# Shaping a nanobody against a HicB-like antitoxin

Target, a bacterial protein with a HicB-like antitoxin domain: MNAIYKLPLILEPQPEGGYTITCPLLPNLITEADTLEEVIPNVSDALQALIEAYQDLNQPLPAVLMPI

Starting nanobody: QVQLVESGGGSVQAGGSLRLSCAASGNYSSLTAVGWFRQGPGKEREGVASIFRPTPTPYYTDSVKGRFTISQDNAKNTIYLQMNSLKPEDTAMYFCAGLVMFHSRSRRSYNYMYWGRGTQVTVSS

The site combined a hydrophobic helical face (Leu50, Ala53, Tyr54, Leu57), flanking loops around Asn28 and Gln59, and an acidic region (Glu32, Asp34, Asp45). The nanobody's second binding loop, CDR2, covered the face and its flanks, while CDR3 stretched from the face to the acidic region.

All structures and outcomes here were computed, and none was tested experimentally. Numbering runs sequentially along each chain, without an antibody scheme. Every candidate carried replacements in the best binder so far, called the incumbent, and was compared with it.

## The acidic region and the Gln59 loop

The first candidate changed arginines 105 and 108 to lysine, and computed binding stayed about level. Lys105 kept a salt bridge to target Asp34 but lost the one to Glu32, while Lys108 only grazed target Asp45. Retaining the positive charges may have sufficed. The starting design remained the incumbent.

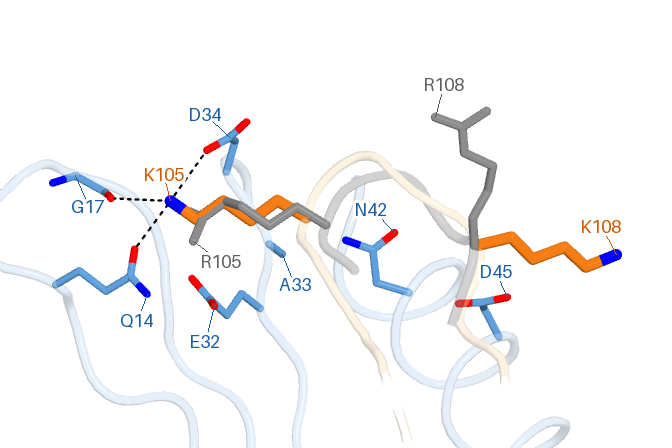
Arginines 105 and 108 (gray) to lysine (orange), with target residues including Glu32, Asp34 and Asp45 in blue. Dashes in these pictures mark polar contacts in a single prediction; the text goes by what most predictions agree on, which may be fewer bonds.

Changing threonine 32 to aspartate, serine 50 to arginine, tyrosine 59 to lysine and leucine 99 to isoleucine ranked far worse. The binder could not be placed reliably, leaving its new contacts unknown. Ser50 had hydrogen-bonded to target Gln59, where arginine may have been too bulky.

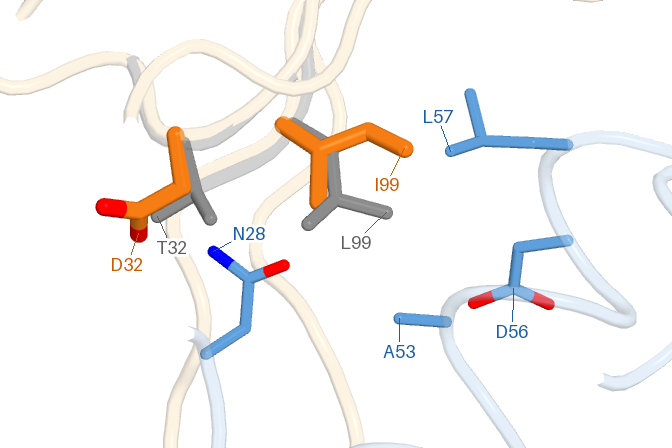
Leucine 99 to isoleucine and threonine 32 to aspartate, overlaid on the incumbent's pose near target Asn28, Ala53 and Leu57.

With tyrosine 59 to lysine and arginine 107 to tyrosine, computed binding went down. Lys59 still touched target Gln59 but no longer Pro60, and position 107 lost its salt bridge to target Glu38 and hydrogen bond to Asn42. Either replacement could have been responsible.

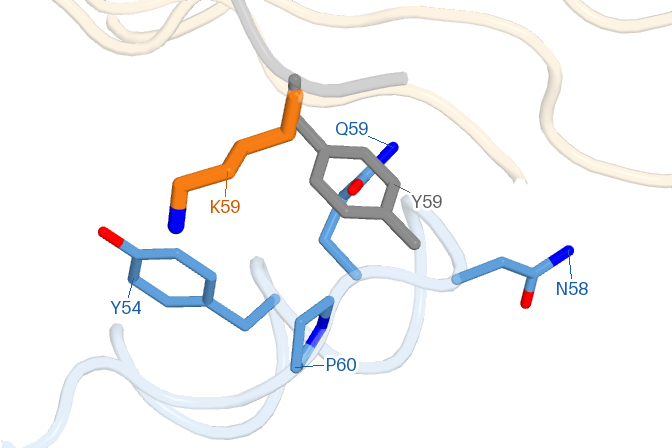
Tyrosine 59 to lysine, beside target Gln59 and Pro60.

## The helical face and its surroundings

Phenylalanine 52 to tryptophan, histidine 103 to serine, arginine 105 to lysine and asparagine 111 to proline together ranked better, giving a new incumbent. Trp52 preserved the packing on the hydrophobic face and added a hydrogen bond to target Gln59; tryptophan has a ring NH that phenylalanine lacks. Pro111 traded a hydrogen bond for broader packing on target Ala49, Glu52 and Ala53. These gains plausibly outweighed the contacts lost at binder positions 103 and 105.

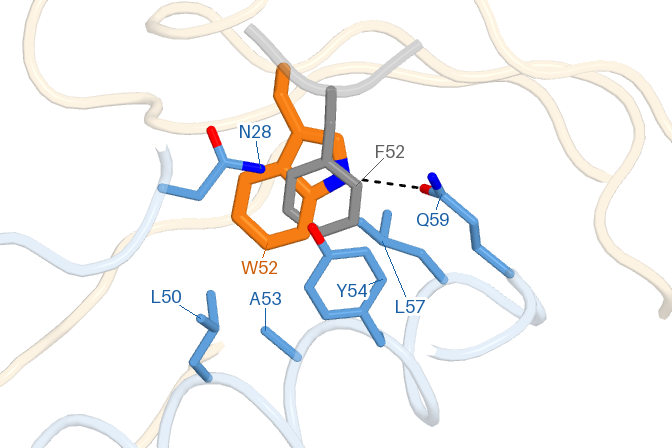
Phenylalanine 52 to tryptophan, among target Leu50, Tyr54, Leu57 and Gln59.

A candidate with serine 50 to valine, threonine 55 to tyrosine, tyrosine 59 to threonine and tyrosine 110 to serine was predicted to bind much more weakly. Target Gln59 lost its hydrogen bonds to binder positions 50 and 52, as did target Asn28 to position 55. Thr59 bonded to target Gln59 but left Pro60, apparently a poor exchange.

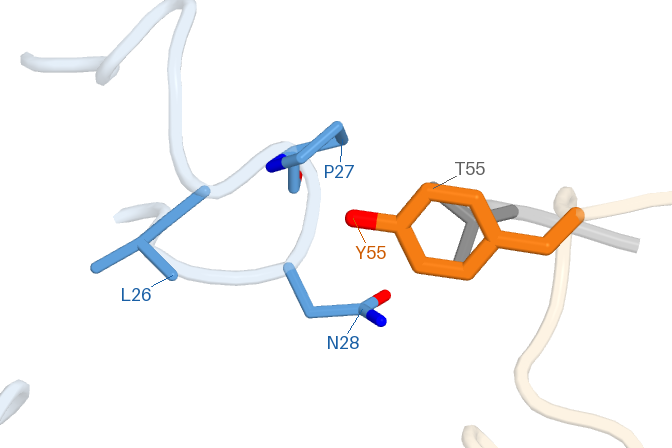
Threonine 55 to tyrosine, near target Pro27 and Asn28.

For lysine 105 to histidine and methionine 113 to histidine, the predicted effect was strongly negative, and no dependable complex emerged. Lys105 had paired with target Asp34, and Met113 had rested against target Asp56 and Leu57. Histidine, polar but mostly uncharged, probably suited neither role.

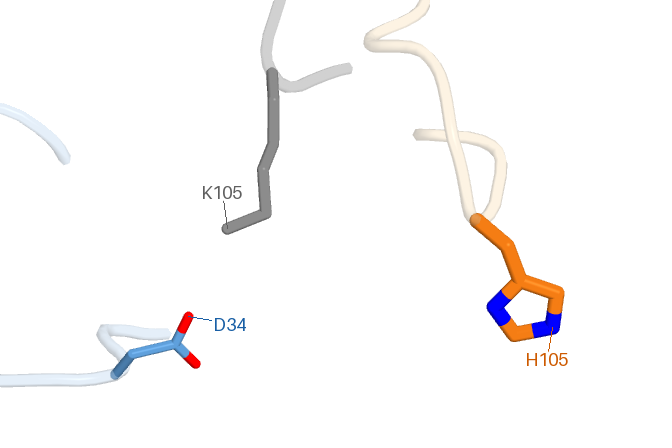
Lysine 105 to histidine, overlaid on the incumbent's pose beside target Asp34.

## Along CDR3, from target Asp34 to Glu52

Threonine 32 to asparagine with serine 106 to tyrosine sent computed binding up, and both were carried forward. Neither old residue had touched the target consistently, nor did Asn32. Tyr106, however, lay against target Asp34 and hydrogen-bonded to it, while Lys105 gained a salt bridge to target Glu32. Tyrosine's longer reach was a likely contributor, though it was not tested alone.

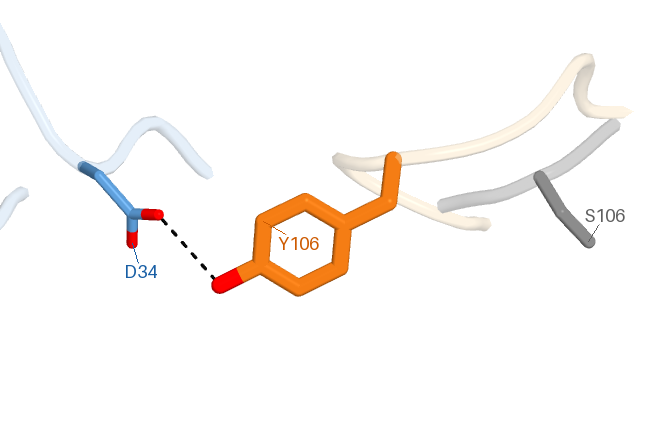
Serine 106 to tyrosine beside target Asp34, with the earlier binder overlaid on the candidate's pose.

Combining tyrosine 59 to proline, tyrosine 106 to glycine, serine 109 to leucine and proline 111 to isoleucine ranked far worse. The binding geometry was too uncertain to interpret, but the replacements removed hydroxyl groups from residues that had hydrogen-bonded to target Asp34 and Asp45.

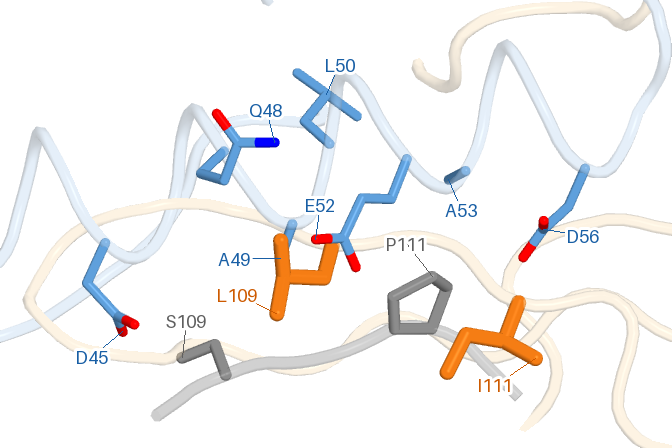
Proline 111 to isoleucine and serine 109 to leucine, overlaid on the incumbent's pose near target Asp45, Ala49 and Glu52.

After arginine 108 to tryptophan and serine 109 to glycine, computed binding fell sharply. Trp108 lay against target Asp45, Ala46 and Ala49 but gave up a salt bridge to Glu52. Gly109 lost serine's hydrogen bonds to target Asp45. Added packing apparently could not replace polar partners for these acidic residues.

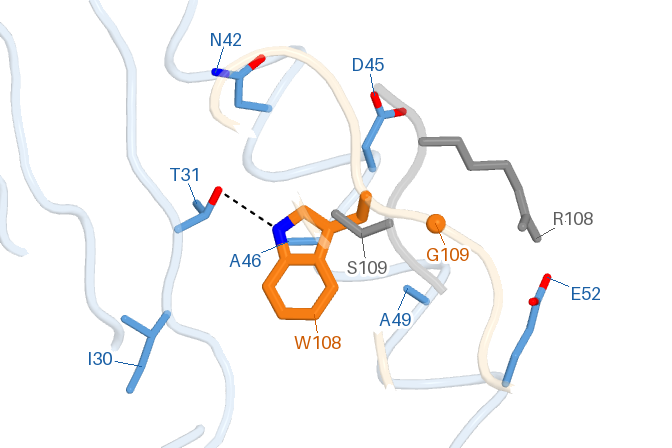
Arginine 108 to tryptophan and serine 109 to glycine, near target Asp45, Ala49 and Glu52.

Another candidate changed tryptophan 52 to aspartate, lysine 105 to histidine, arginine 108 to histidine and proline 111 to tyrosine. It was predicted to bind far worse. Asp52 made hydrogen bonds but abandoned target Leu50, Ala53 and Leu57, and the histidines lost the salt bridges to target Glu32, Asp34 and Glu52. Those losses probably outweighed gains such as Tyr111's hydrogen bond to target Asp56.

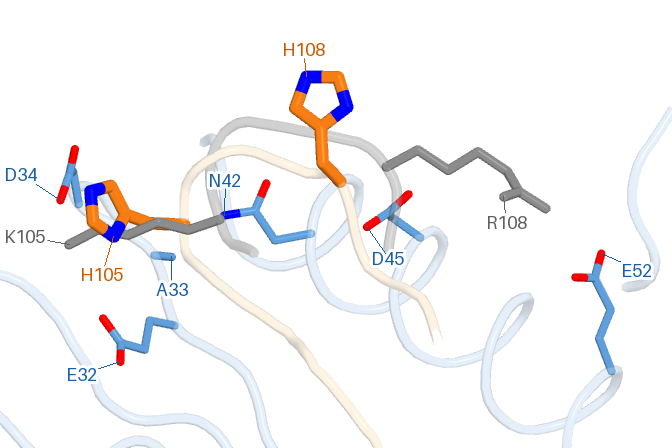
Lysine 105 and arginine 108 to histidine, near target Glu32, Asp34, Asp45 and Glu52.

Tyrosine 59 to serine with proline 111 to leucine had a large negative predicted effect. Leu111 touched the same target residues as proline, but Ser59 lost target Pro60, and Trp52 lost its bond to target Gln59. Both the missing aromatic ring and the loss of proline's rigidity could have mattered.

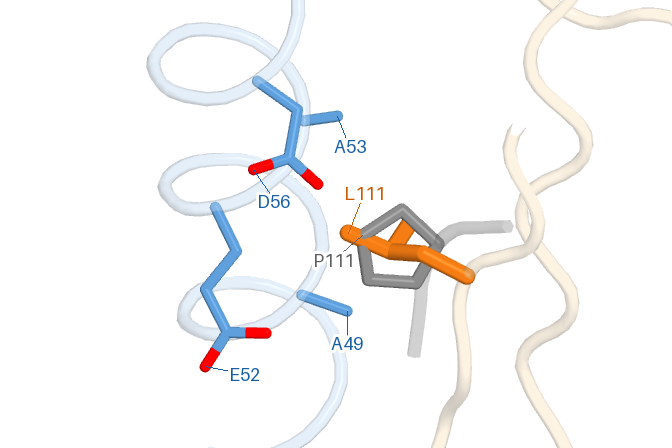
Proline 111 to leucine, beside target Ala49, Glu52 and Ala53.

## Around target Asn28 and Leu50

With arginine 53 to histidine and methionine 101 to isoleucine, the candidate was predicted to bind more tightly and became the incumbent. His53 kept the backbone hydrogen bond to target Asn28, and Ile101 stayed on target Leu50 and Ala53 while leaving Ala49. These contacts explained little, although binder Asn32 now touched and hydrogen-bonded to target Asn28, suggesting an indirect benefit.

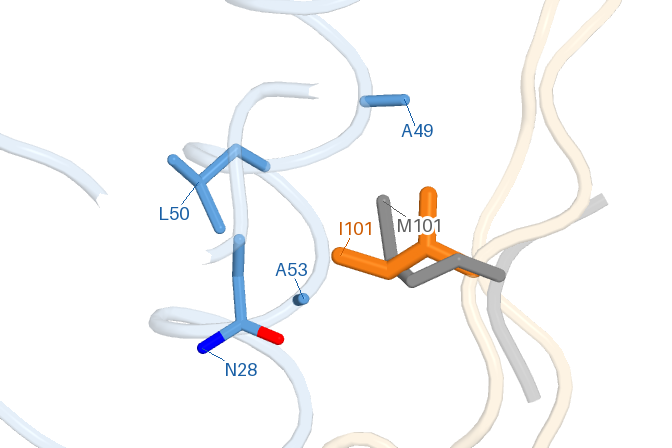
Methionine 101 to isoleucine, near target Ala49, Leu50 and Ala53.

Serine 50 to proline, tryptophan 52 to serine, isoleucine 101 to leucine and serine 103 to glutamate together ranked far worse, with no trustworthy placement on the target. Removing the large ring from the hydrophobic face was one plausible cause. The original serines had also hydrogen-bonded to target Gln59 and the Ile30 backbone.

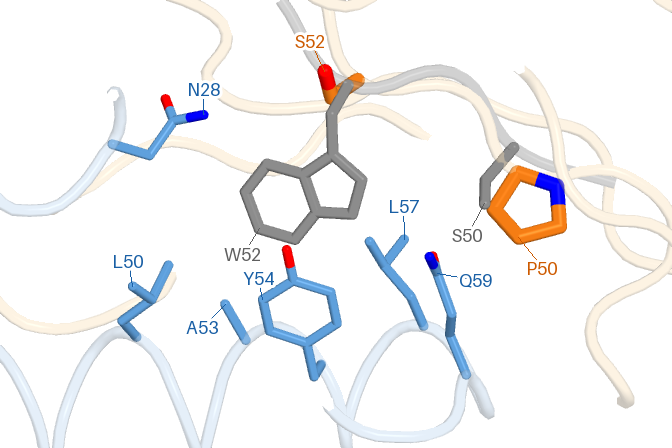
Tryptophan 52 to serine and serine 50 to proline, overlaid on the incumbent's pose near target Tyr54, Leu57 and Gln59.

Changing proline 54 to glutamate and isoleucine 101 to threonine lowered computed binding. Glu54 still touched target Pro27 and added Asn28, but binder Asn32 and His53 lost their bonds to that asparagine. Thr101 lost target Leu50 and only skimmed Ala53, perhaps being too small and polar for this patch.

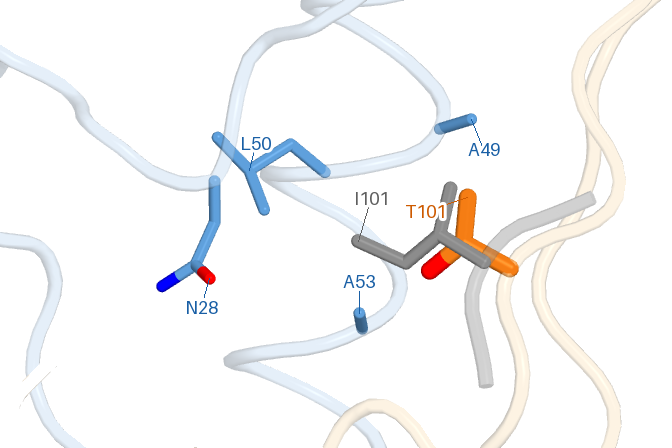
Isoleucine 101 to threonine, near target Asn28, Leu50 and Ala53.

## Beside target Asp34 and Asp56

The candidate carrying tyrosine 106 to isoleucine and tyrosine 110 to leucine was predicted to bind more weakly. Ile106, lacking a hydroxyl, no longer engaged target Asp34, and Lys105 lost its salt bridge to target Glu32. Position 110 stayed peripheral, making 106 the likelier cause.

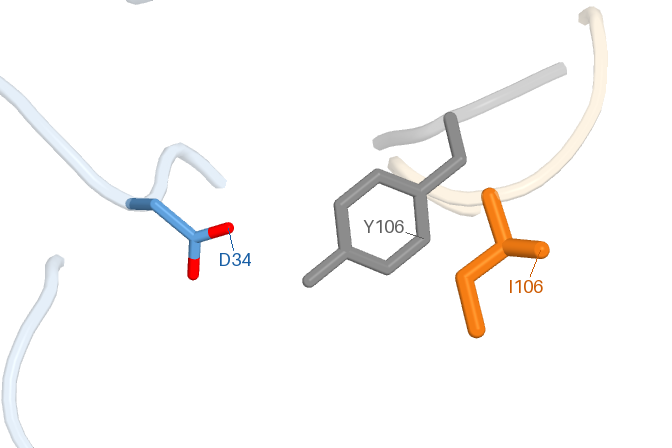
Tyrosine 106 to isoleucine, beside target Asp34.

With asparagine 32 to glutamine and leucine 99 to tyrosine, computed binding dropped steeply. The longer Gln32 lost the hydrogen bond to target Asn28. Tyr99 kept leucine's contacts and bonded to target Asp56, but Tyr106 lost target Asp34 and Pro111 lost target Ala53. The extra bulk may have displaced CDR3.

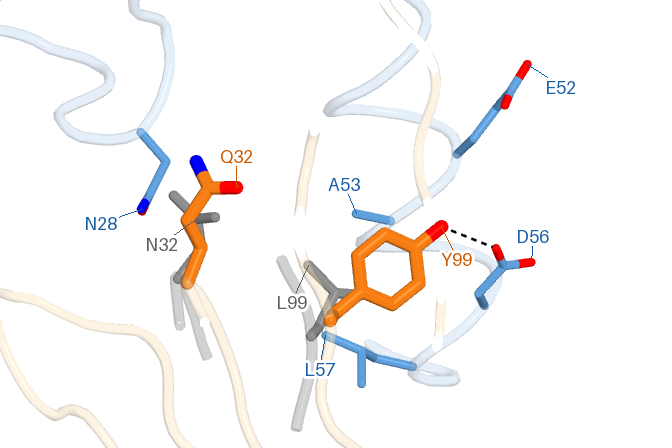
Leucine 99 to tyrosine and asparagine 32 to glutamine, near target Asn28, Asp56 and Leu57.

## The whole interface

The best design ranked far better than the start, carrying the new residues Asn32, Trp52, His53, Ile101, Ser103, Lys105, Tyr106 and Pro111. Its interface was predicted with confidence.

Final nanobody: QVQLVESGGGSVQAGGSLRLSCAASGNYSSLNAVGWFRQGPGKEREGVASIWHPTPTPYYTDSVKGRFTISQDNAKNTIYLQMNSLKPEDTAMYFCAGLVIFSSKYRRSYPYMYWGRGTQVTVSS

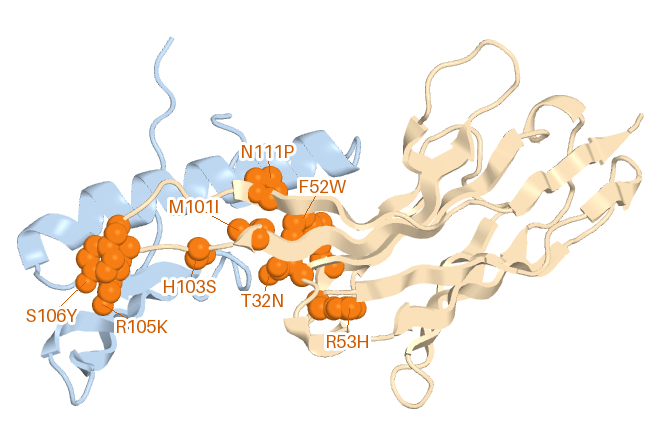
The final complex, with the target pale blue, the binder pale orange and side chains differing from the start as orange spheres.

Because replacements always came in groups, preferences at single positions remained inferences. On the target's helical face, the predictions favored a large aromatic at binder position 52, aliphatic side chains at 99, 101 and 113, and proline at 111. At the flanking loops, they favored Ser50's small hydroxyl for target Gln59, Tyr59's ring for target Pro60, and Asn32's short amide for target Asn28.

For the acidic residues, they favored positive charges at binder positions 105 and 108, where lysine and arginine ranked alike in the starting design, and hydrogen-bond donors at 106 and 109. They argued against removing the rings at 52 and 59, neutralizing those charges, stripping those donors, or enlarging positions 50, 99 and 111.